Nanobody design against Acinetobacter GrlR

The target was the negative regulator GrlR from Acinetobacter: MKDGIFYVVFRNSGHGFGEGTVVINNNKINGGDPNHTYSGHIEDNLVKLTVHKHRKSALSIFDQESNYRINLTFQESGFGFSLKGHVEDNQNITIEADAKFIGELAI

The starting nanobody, numbered sequentially rather than by an antibody scheme, was: QVQLQESGGGLVQAGGSLRLSCAASGSNGYFYYWGWYRQAPGKQRELVAHSIRDFPDKYADSVKGRFTISRDNAKNTVYLQMNSLKPEDTAVYYCNAYRRIDFGRWASYWGQGTQVTVSS

The predicted pose of the binder on its target:
């Protein structure tokens, strides 16, 4: 993944949907949306994220958890990246995401 | 109440074509995401194609070059053109859609499915 600012949409197969912004810098990922923050890193084609729910919302993918980890694999796809994975401790909770480059980082 | 209704399924010979439609009723809201999923007997449901506002359309590897997703936002309808159909495309096809209802809140909808059967 190249460094930059990305717009992300994510979903859990009909259970939940969200959109957010992430910053990728030197294999580190940080970002958020109206309900969550994301932080983690990239190793090869694997993204390891911690998701923290910062807002009480019925729209969280995993309503009762304050923090959870997700592991995503990614591949380059046209204008961005496609990502697919699971909550680390629950293989039944699948996550799909799509990321689009929207800007360069400040120097 | 928002409801999604699929149509256009049926029986077709291998190499043939079908066009699926999925129309939303009960709302004039805009749907940010439309997806087509399919489920064959004894298998897990899989993504076939999706259309996300401001993103390129995405396809499963098994259908790239054969299937095309499109949408008509004025009619709250999504389509799936399926060409060069193969027996392994046999499944129940479901549409899924998401719409924003408030800041940080989204509603999810599923259709009841339409059967596609491809005979060899």
């Amino acid at each position: 993944m190249k460094d930059g600012i990305f717009y992300v949409v994510f979903r859990n197969s009909g259970h939940g949907f969200g959109e957010g912004t992430v910053v990728i810098n030197n294999n580190k990922i940080n970002g958020g949306d109206p309900n969550h923050t994301y932080s983690g890193h990239i190793e090869d084609n694997l993204v390891k994220l911690t998701v923290h729910k910062h807002r009480k919302s019925a729209l969280s993918i995993f309503d009762q958890e304050s923090n959870y980890r997700i592991n995503l694999t990614f591949q380059e796809s046209g204008f961005g990246f496609s990502l697919k994975g699971h909550v680390e401790d629950n293989q039944n909770i699948t996550i799909e995401a799509d990321a689009k480059f929207i800007g360069e980082l400040a120097i | 109440q928002v409801q999604l209704q699929e149509s256009g399924g049926g029986l077709v010979q291998a190499g043939g074509s079908l066009r699926l439609s999925c129309a939303a009723s009960g709302s004039n809201g805009y749907f940010y995401y439309w997806g087509w999923y399919r489920q064959a007997p004894g298998k897990q449901r899989e993504l076939v194609a999706h259309s996300i506002r401001d993103f390129p359309d995405k396809y499963a590897d098994s259908v790239k070059g054969r299937f095309t997703i499109s949408r008509d936002n004025a009619k709250n309808t999504v389509y799936l053109q399926m060409n060069s159909l193969k027996p392994e495309d046999t499944a129940v096809y479901y549409c899924n859609a998401y719409r924003r209802i408030d800041f940080g809140r989204w509603a999810s909808y599923w259709g009841q499915g339409t059967q596609v059967t491809v005979s060899s």

All structures and outcomes described here are predictions, with no affinity measurements behind them.

The first mutant, Y32G+I52K, was predicted to be strongly deleterious relative to the starting design, which served as the reference. In the binder's CDR1, Y32 had hydrogen-bonded to target Y7 and rested against target F17, while I52 in CDR2 had covered target V9. The mutant could not be placed reliably on the target. Glycine removed a side chain and lysine brought a charge to a nonpolar contact, so either edit could have been responsible.

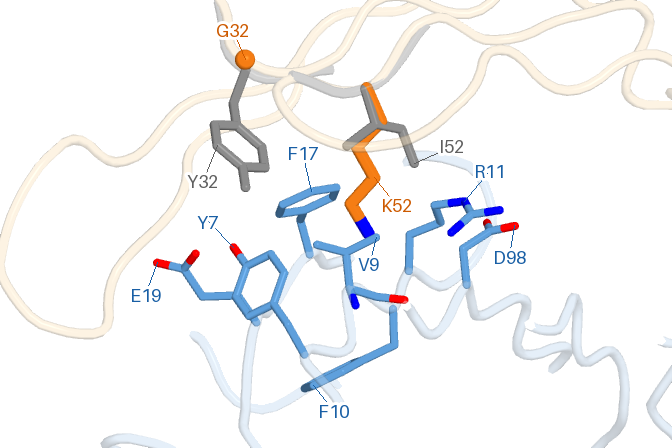
I52K and Y32G overlaid on the reference pose near target Y7, V9 and F17, with old side chains gray, new ones orange and target residues blue. These views use one predicted model apiece and draw its polar contacts as dashes; a bond that most other predictions lack is treated as absent in the text.

F55W+S108D was also predicted to be strongly deleterious. The binder's F55, in CDR2, had nestled among target Y7, V9, D98, A99 and K100, and its S108, in CDR3, had hydrogen-bonded to the backbone of target G14. No dependable pose emerged. Tryptophan may have been too large for that site, or aspartate a poor partner for the backbone.

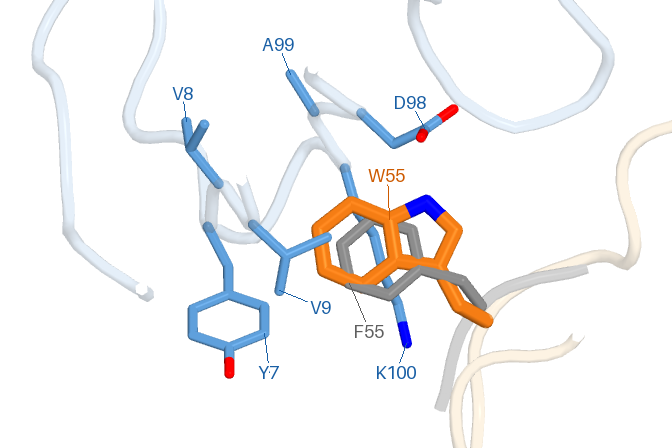
F55W superimposed on the reference pose, with target Y7, V9, D98 and K100.

For I52F+F103V, the predicted effect was deleterious. Binder I52 had touched target V9, and F103 in CDR3 had lain against target P34 while its backbone bonded to target R55. The mutant's placement was uncertain. Crowding beside V9 and reduced coverage of the target's proline were both plausible costs.

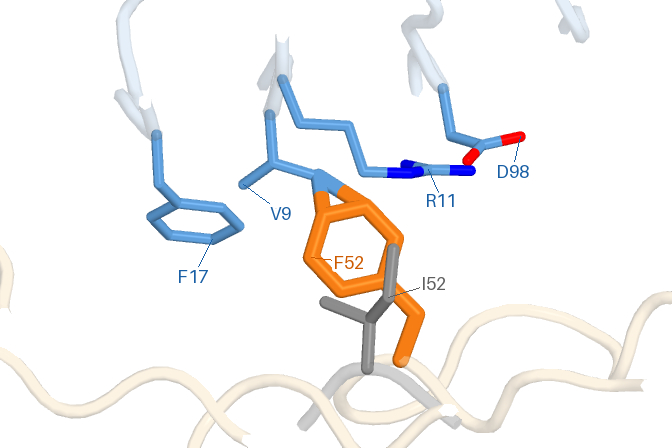
I52F beside target V9, R11 and F17.

Y32M+F103Y was predicted to be beneficial and became the reference. Binder M32 kept the contact with target F17 but gave up the hydrogen bond to target Y7, which was evidently dispensable. Binder Y103 met target P34 and R55 just as phenylalanine had. Flexible methionine may have fitted the aromatic surface better, but the contacts did not explain the gain or assign it to either edit.

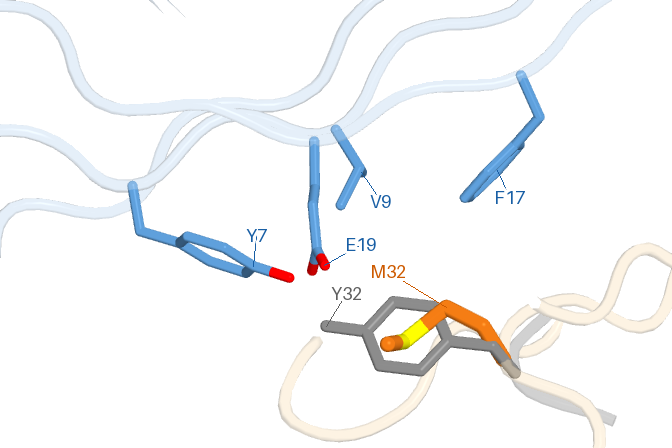
Y32M with target Y7, F17 and E19.

The prediction for F55L+Y98L was strongly deleterious. Binder F55 had filled the site formed by target Y7, V9, F79 and D98 through K100. In CDR3, binder Y98 had lain across target R11, G14, G16 and F17, hydrogen-bonding to the backbone at G14 and H15. With both rings replaced, no convincing complex formed. Leucine preserved hydrophobicity but perhaps lacked the necessary flat shape at one or both sites.

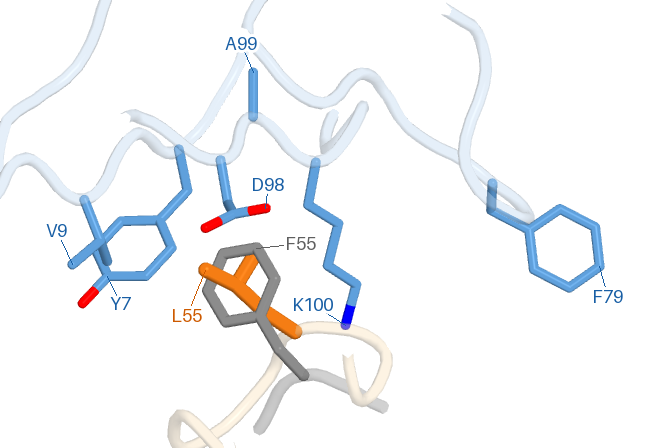
F55L among target Y7, V9, F79 and K100.

Y33D+K58N was predicted to be highly deleterious. Binder Y33 had leaned on target R11 and F17, whereas binder K58 had only grazed target S82 and D98. The mutant's binding mode was unresolved. Exchanging an aromatic ring for a short, charged side chain beside F17 seemed the likelier cost, although the edits were not separated.

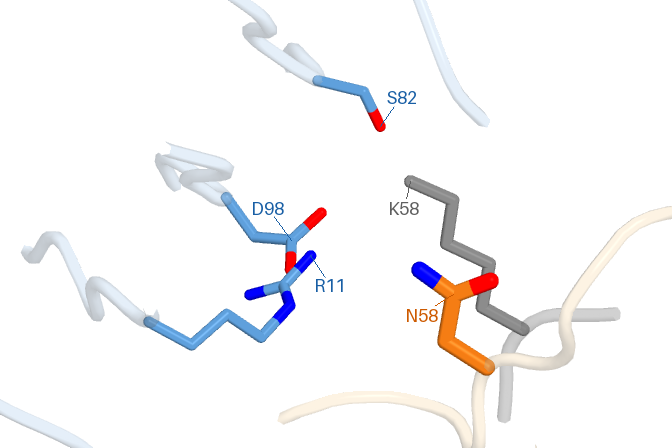
K58N near target R11, S82 and D98.

Y98T+Y103M came out neutral in the prediction and was not carried forward. Binder T98 retained only the contact with target F17, losing the tyrosine's bonds to the target backbone, and binder S108 lost its bond to target G14. Binder M103 preserved the contacts with target P34 and R55. Neither ring appeared essential, which pointed to F55L as the more probable problem in F55L+Y98L.

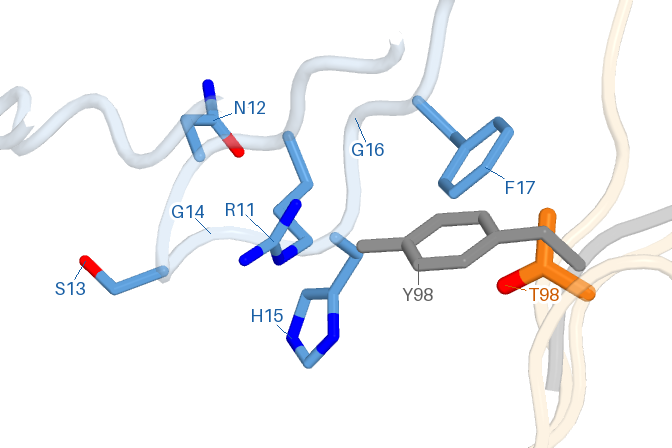
Y98T alongside the target segment from R11 to F17.

R105N+W106F, both in CDR3, was predicted to be beneficial, and the reference took on both edits. Binder R105 had scarcely reached target L59, but N105 sat against it and hydrogen-bonded to its backbone and to target N35. Binder F106 covered target F17, G18 and E19 as tryptophan had. Elsewhere, binder Y98 gained a bond to the backbone of target G16 and lost contact with target R11. The short amide plausibly suited this loop better than a long cation, though the smaller ring may also have contributed.

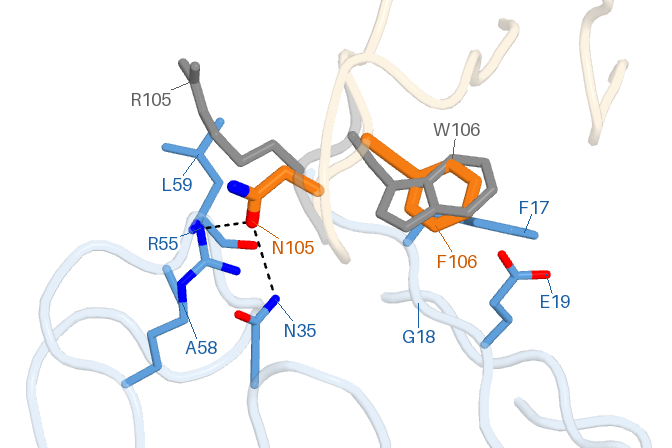
R105N and W106F with target F17, E19, N35 and L59.

Y33E+F106H had a deleterious predicted effect. Binder E33 stayed against target F17 and replaced the tyrosine's packing on target R11 with a salt bridge. Binder H106 kept the phenylalanine's contacts and added a hydrogen bond to target E19. Binder H50 also engaged R11, and a backbone bond to target N35 passed from binder G104 to Y103. The added polar interactions may not have repaid the cost of stripping water from polar groups next to F17.

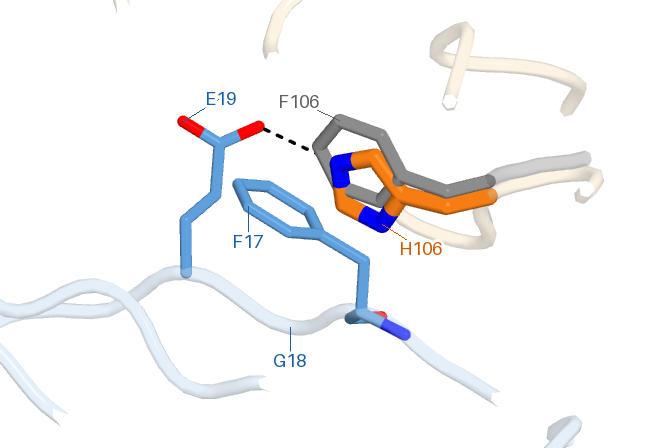
F106H beside target F17, G18 and E19.

N28I+I52T was predicted to be beneficial and was adopted as the reference. Binder position 28, in CDR1, made no persistent target contact before or after, and T52 touched target V9 as isoleucine had. The contact changes lay in CDR3. Binder Y103 gained contact with target E19, the backbone bond of binder G104 moved from target N35 to E19, and binder Y98 let go of target G14 and H15. Threonine preserved a compact, branched shape, but nothing at the edited positions explained the improvement.

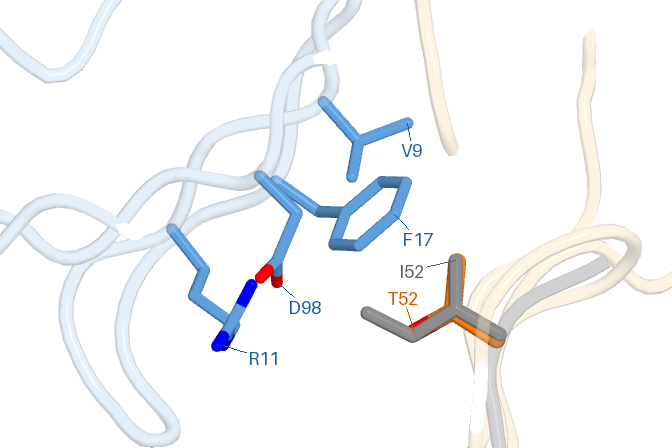
I52T near target V9, R11 and F17.

F31I+T52I was predicted to be neutral, leaving the reference unchanged. Binder position 31 had no lasting contact with either side chain. The restored I52 reached target R11 and F17 as well as V9, without a net benefit. Both branched residues therefore seemed acceptable at 52, a reason for caution in crediting threonine with the preceding gain.

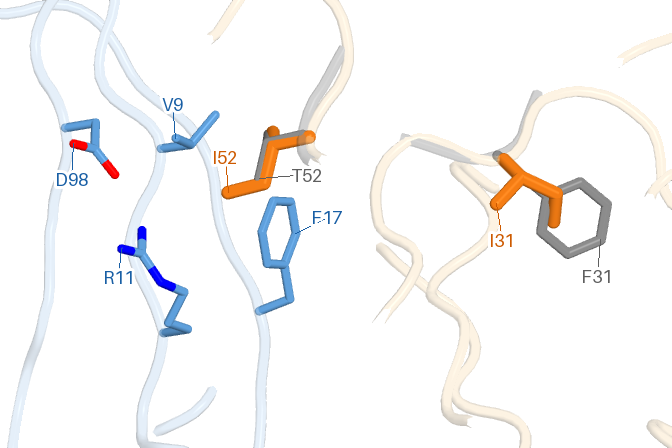
T52I and F31I, with target V9, R11 and F17.

A strongly deleterious outcome was predicted for F55V+Y103V. Binder F55 had occupied its site around target Y7, V9 and F79, while binder Y103 had contacted target E19 and P34 and hydrogen-bonded to target T21. No trustworthy pose remained, and valine was probably too short at one or both positions. Every mutant replacing F55 had now fared very poorly, though each carried a second edit.

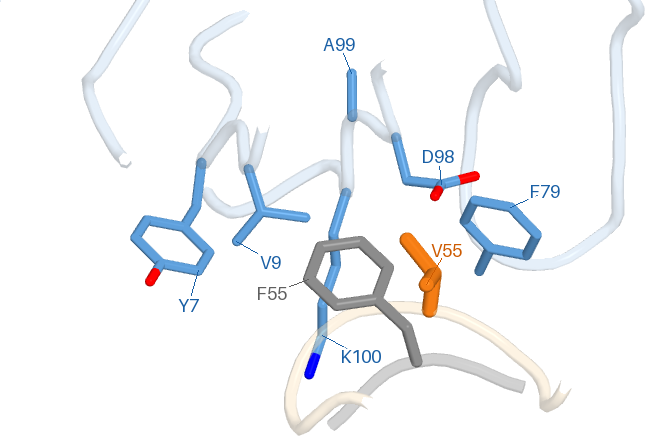
F55V overlaid on the reference pose among target Y7, V9, F79 and K100.

G29S+D102S was neutral by prediction and was not retained. Binder position 29 still had no stable partner on the target, and binder S102 only brushed target E19, as aspartate had. New contacts appeared between binder Y37 and target G14 and between binder T52 and target F17. Removing a negative charge near E19 brought no evident reward, perhaps because position 102 was so peripheral.

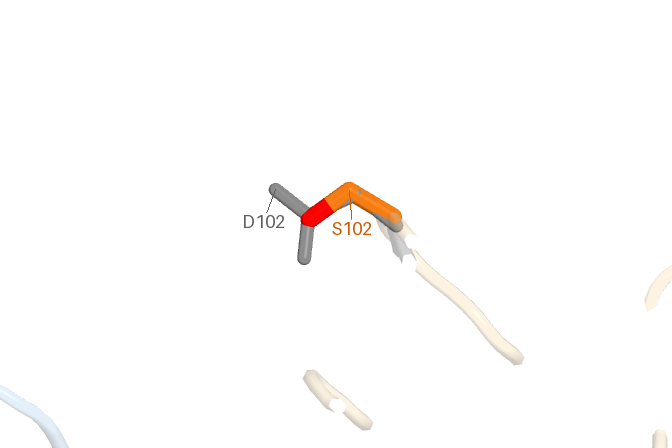
Close-up of the binder edit D102S.

T52Y+F106W was predicted to be severely deleterious. Binder Y52 kept target V9 and added contact with target F17 and a hydrogen bond to target E19, while binder W106 kept F17 and E19 but lost target G18. Binder R53 and D54 formed salt bridges with target E19 and K100, respectively. However, binder M32 lost F17, binder Y103 lost E19, and binder K58 lost its bond to target S82. Since earlier references had accommodated W106, and the I52F mutant had also suffered, a bulky ring at 52 may have displaced useful neighbors.

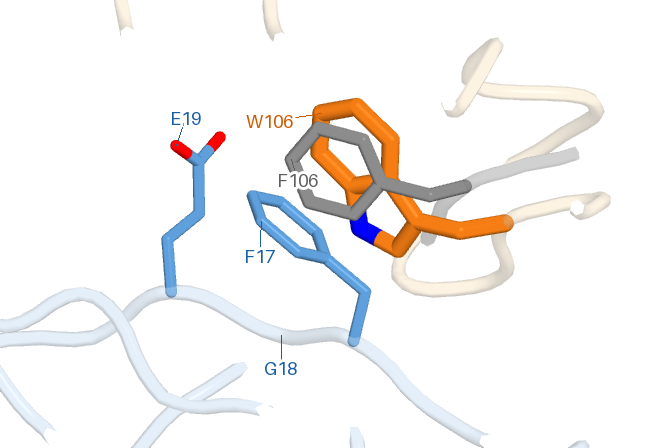
F106W with target F17, G18 and E19.

For M32Y+R100M, the prediction was strongly deleterious. Binder M32 had rested on target F17, and R100 in CDR3 had made a salt bridge with target E19 and a hydrogen bond to target Y7. The mutant had no well-defined position on the target. Because the starting design had tolerated Y32, suspicion fell mainly on R100M, which could supply neither polar interaction.

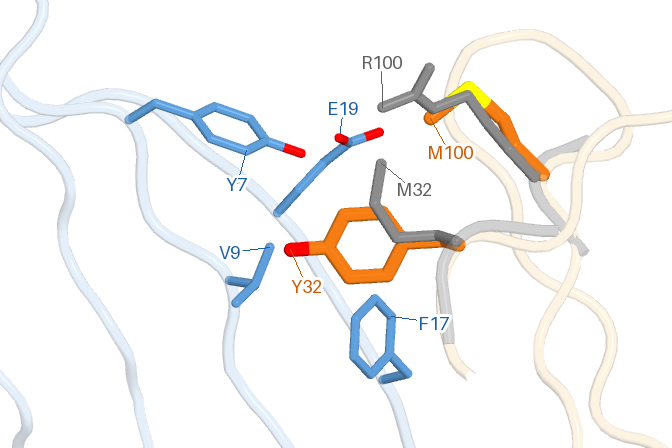
M32Y and R100M superimposed on the reference pose near target Y7, F17 and E19.

M32N+F106D was likewise predicted to be strongly deleterious. Binder M32 and F106 had both covered target F17, with F106 extending over target G18 and E19, and neither replacement held a steady contact. The pose shifted: binder Y33 engaged target Y7, V9 and E19, while binder T52 left V9 and binder Y98 left target G16. Loss of nonpolar cover on F17, possibly with repulsion between the new aspartate and E19, offered a reasonable explanation.

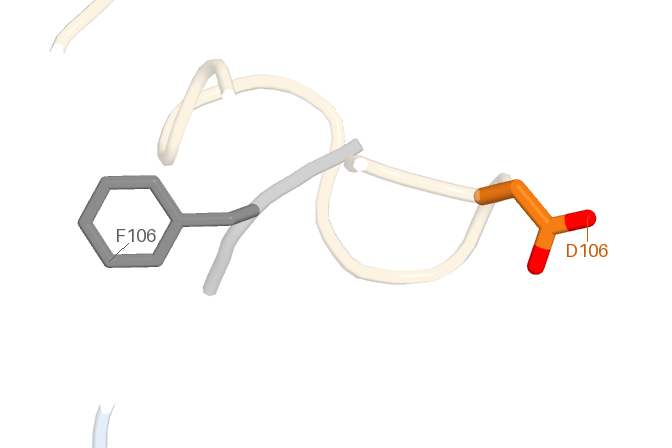
F106D, with the reference binder laid onto the mutant's pose.

The best design overall, N28I+Y32M+I52T+F103Y+R105N+W106F, was predicted to be far better than the start and had a confidently modelled interface: QVQLQESGGGLVQAGGSLRLSCAASGSIGYFMYWGWYRQAPGKQRELVAHSTRDFPDKYADSVKGRFTISRDNAKNTVYLQMNSLKPEDTAVYYCNAYRRIDYGNFASYWGQGTQVTVSS

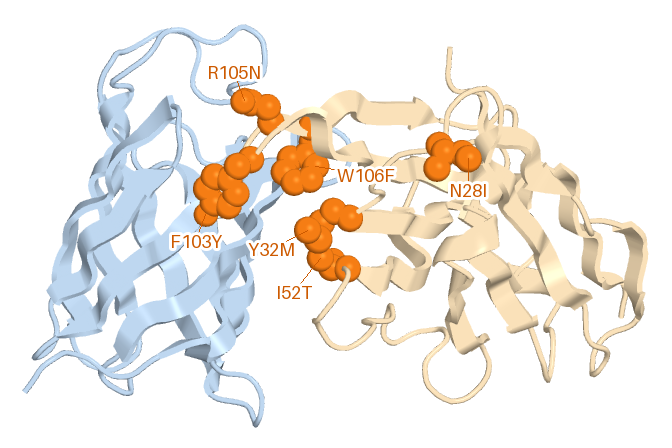
The whole final complex, with the target pale blue, the binder pale orange and side chains that differ from the start as orange spheres.

The predictions favored a binder that surrounded target F17 with nonpolar or aromatic side chains, here M32, Y33 and F106. They also favored phenylalanine at binder position 55, in the site lined by target Y7, V9, F79 and D98 through K100, and a compact threonine or isoleucine at 52 against target V9. The preferred polar contacts came from binder R100 to target E19 and Y7, and from binder N105 to target N35. Binder positions 98 and 103 accepted threonine and methionine together, and peripheral positions 29, 31 and 102 tolerated the edits tried.

Because all edits came in pairs, these preferences remained inferences. The predictions argued against replacing binder F55 or R100, placing a ring or lysine at 52, shortening 103 to valine, stripping 32 to glycine or asparagine, and bringing acidic residues against target F17. Extra hydrogen bonds and salt bridges did not rescue mutants that reduced the nonpolar cover on that ring.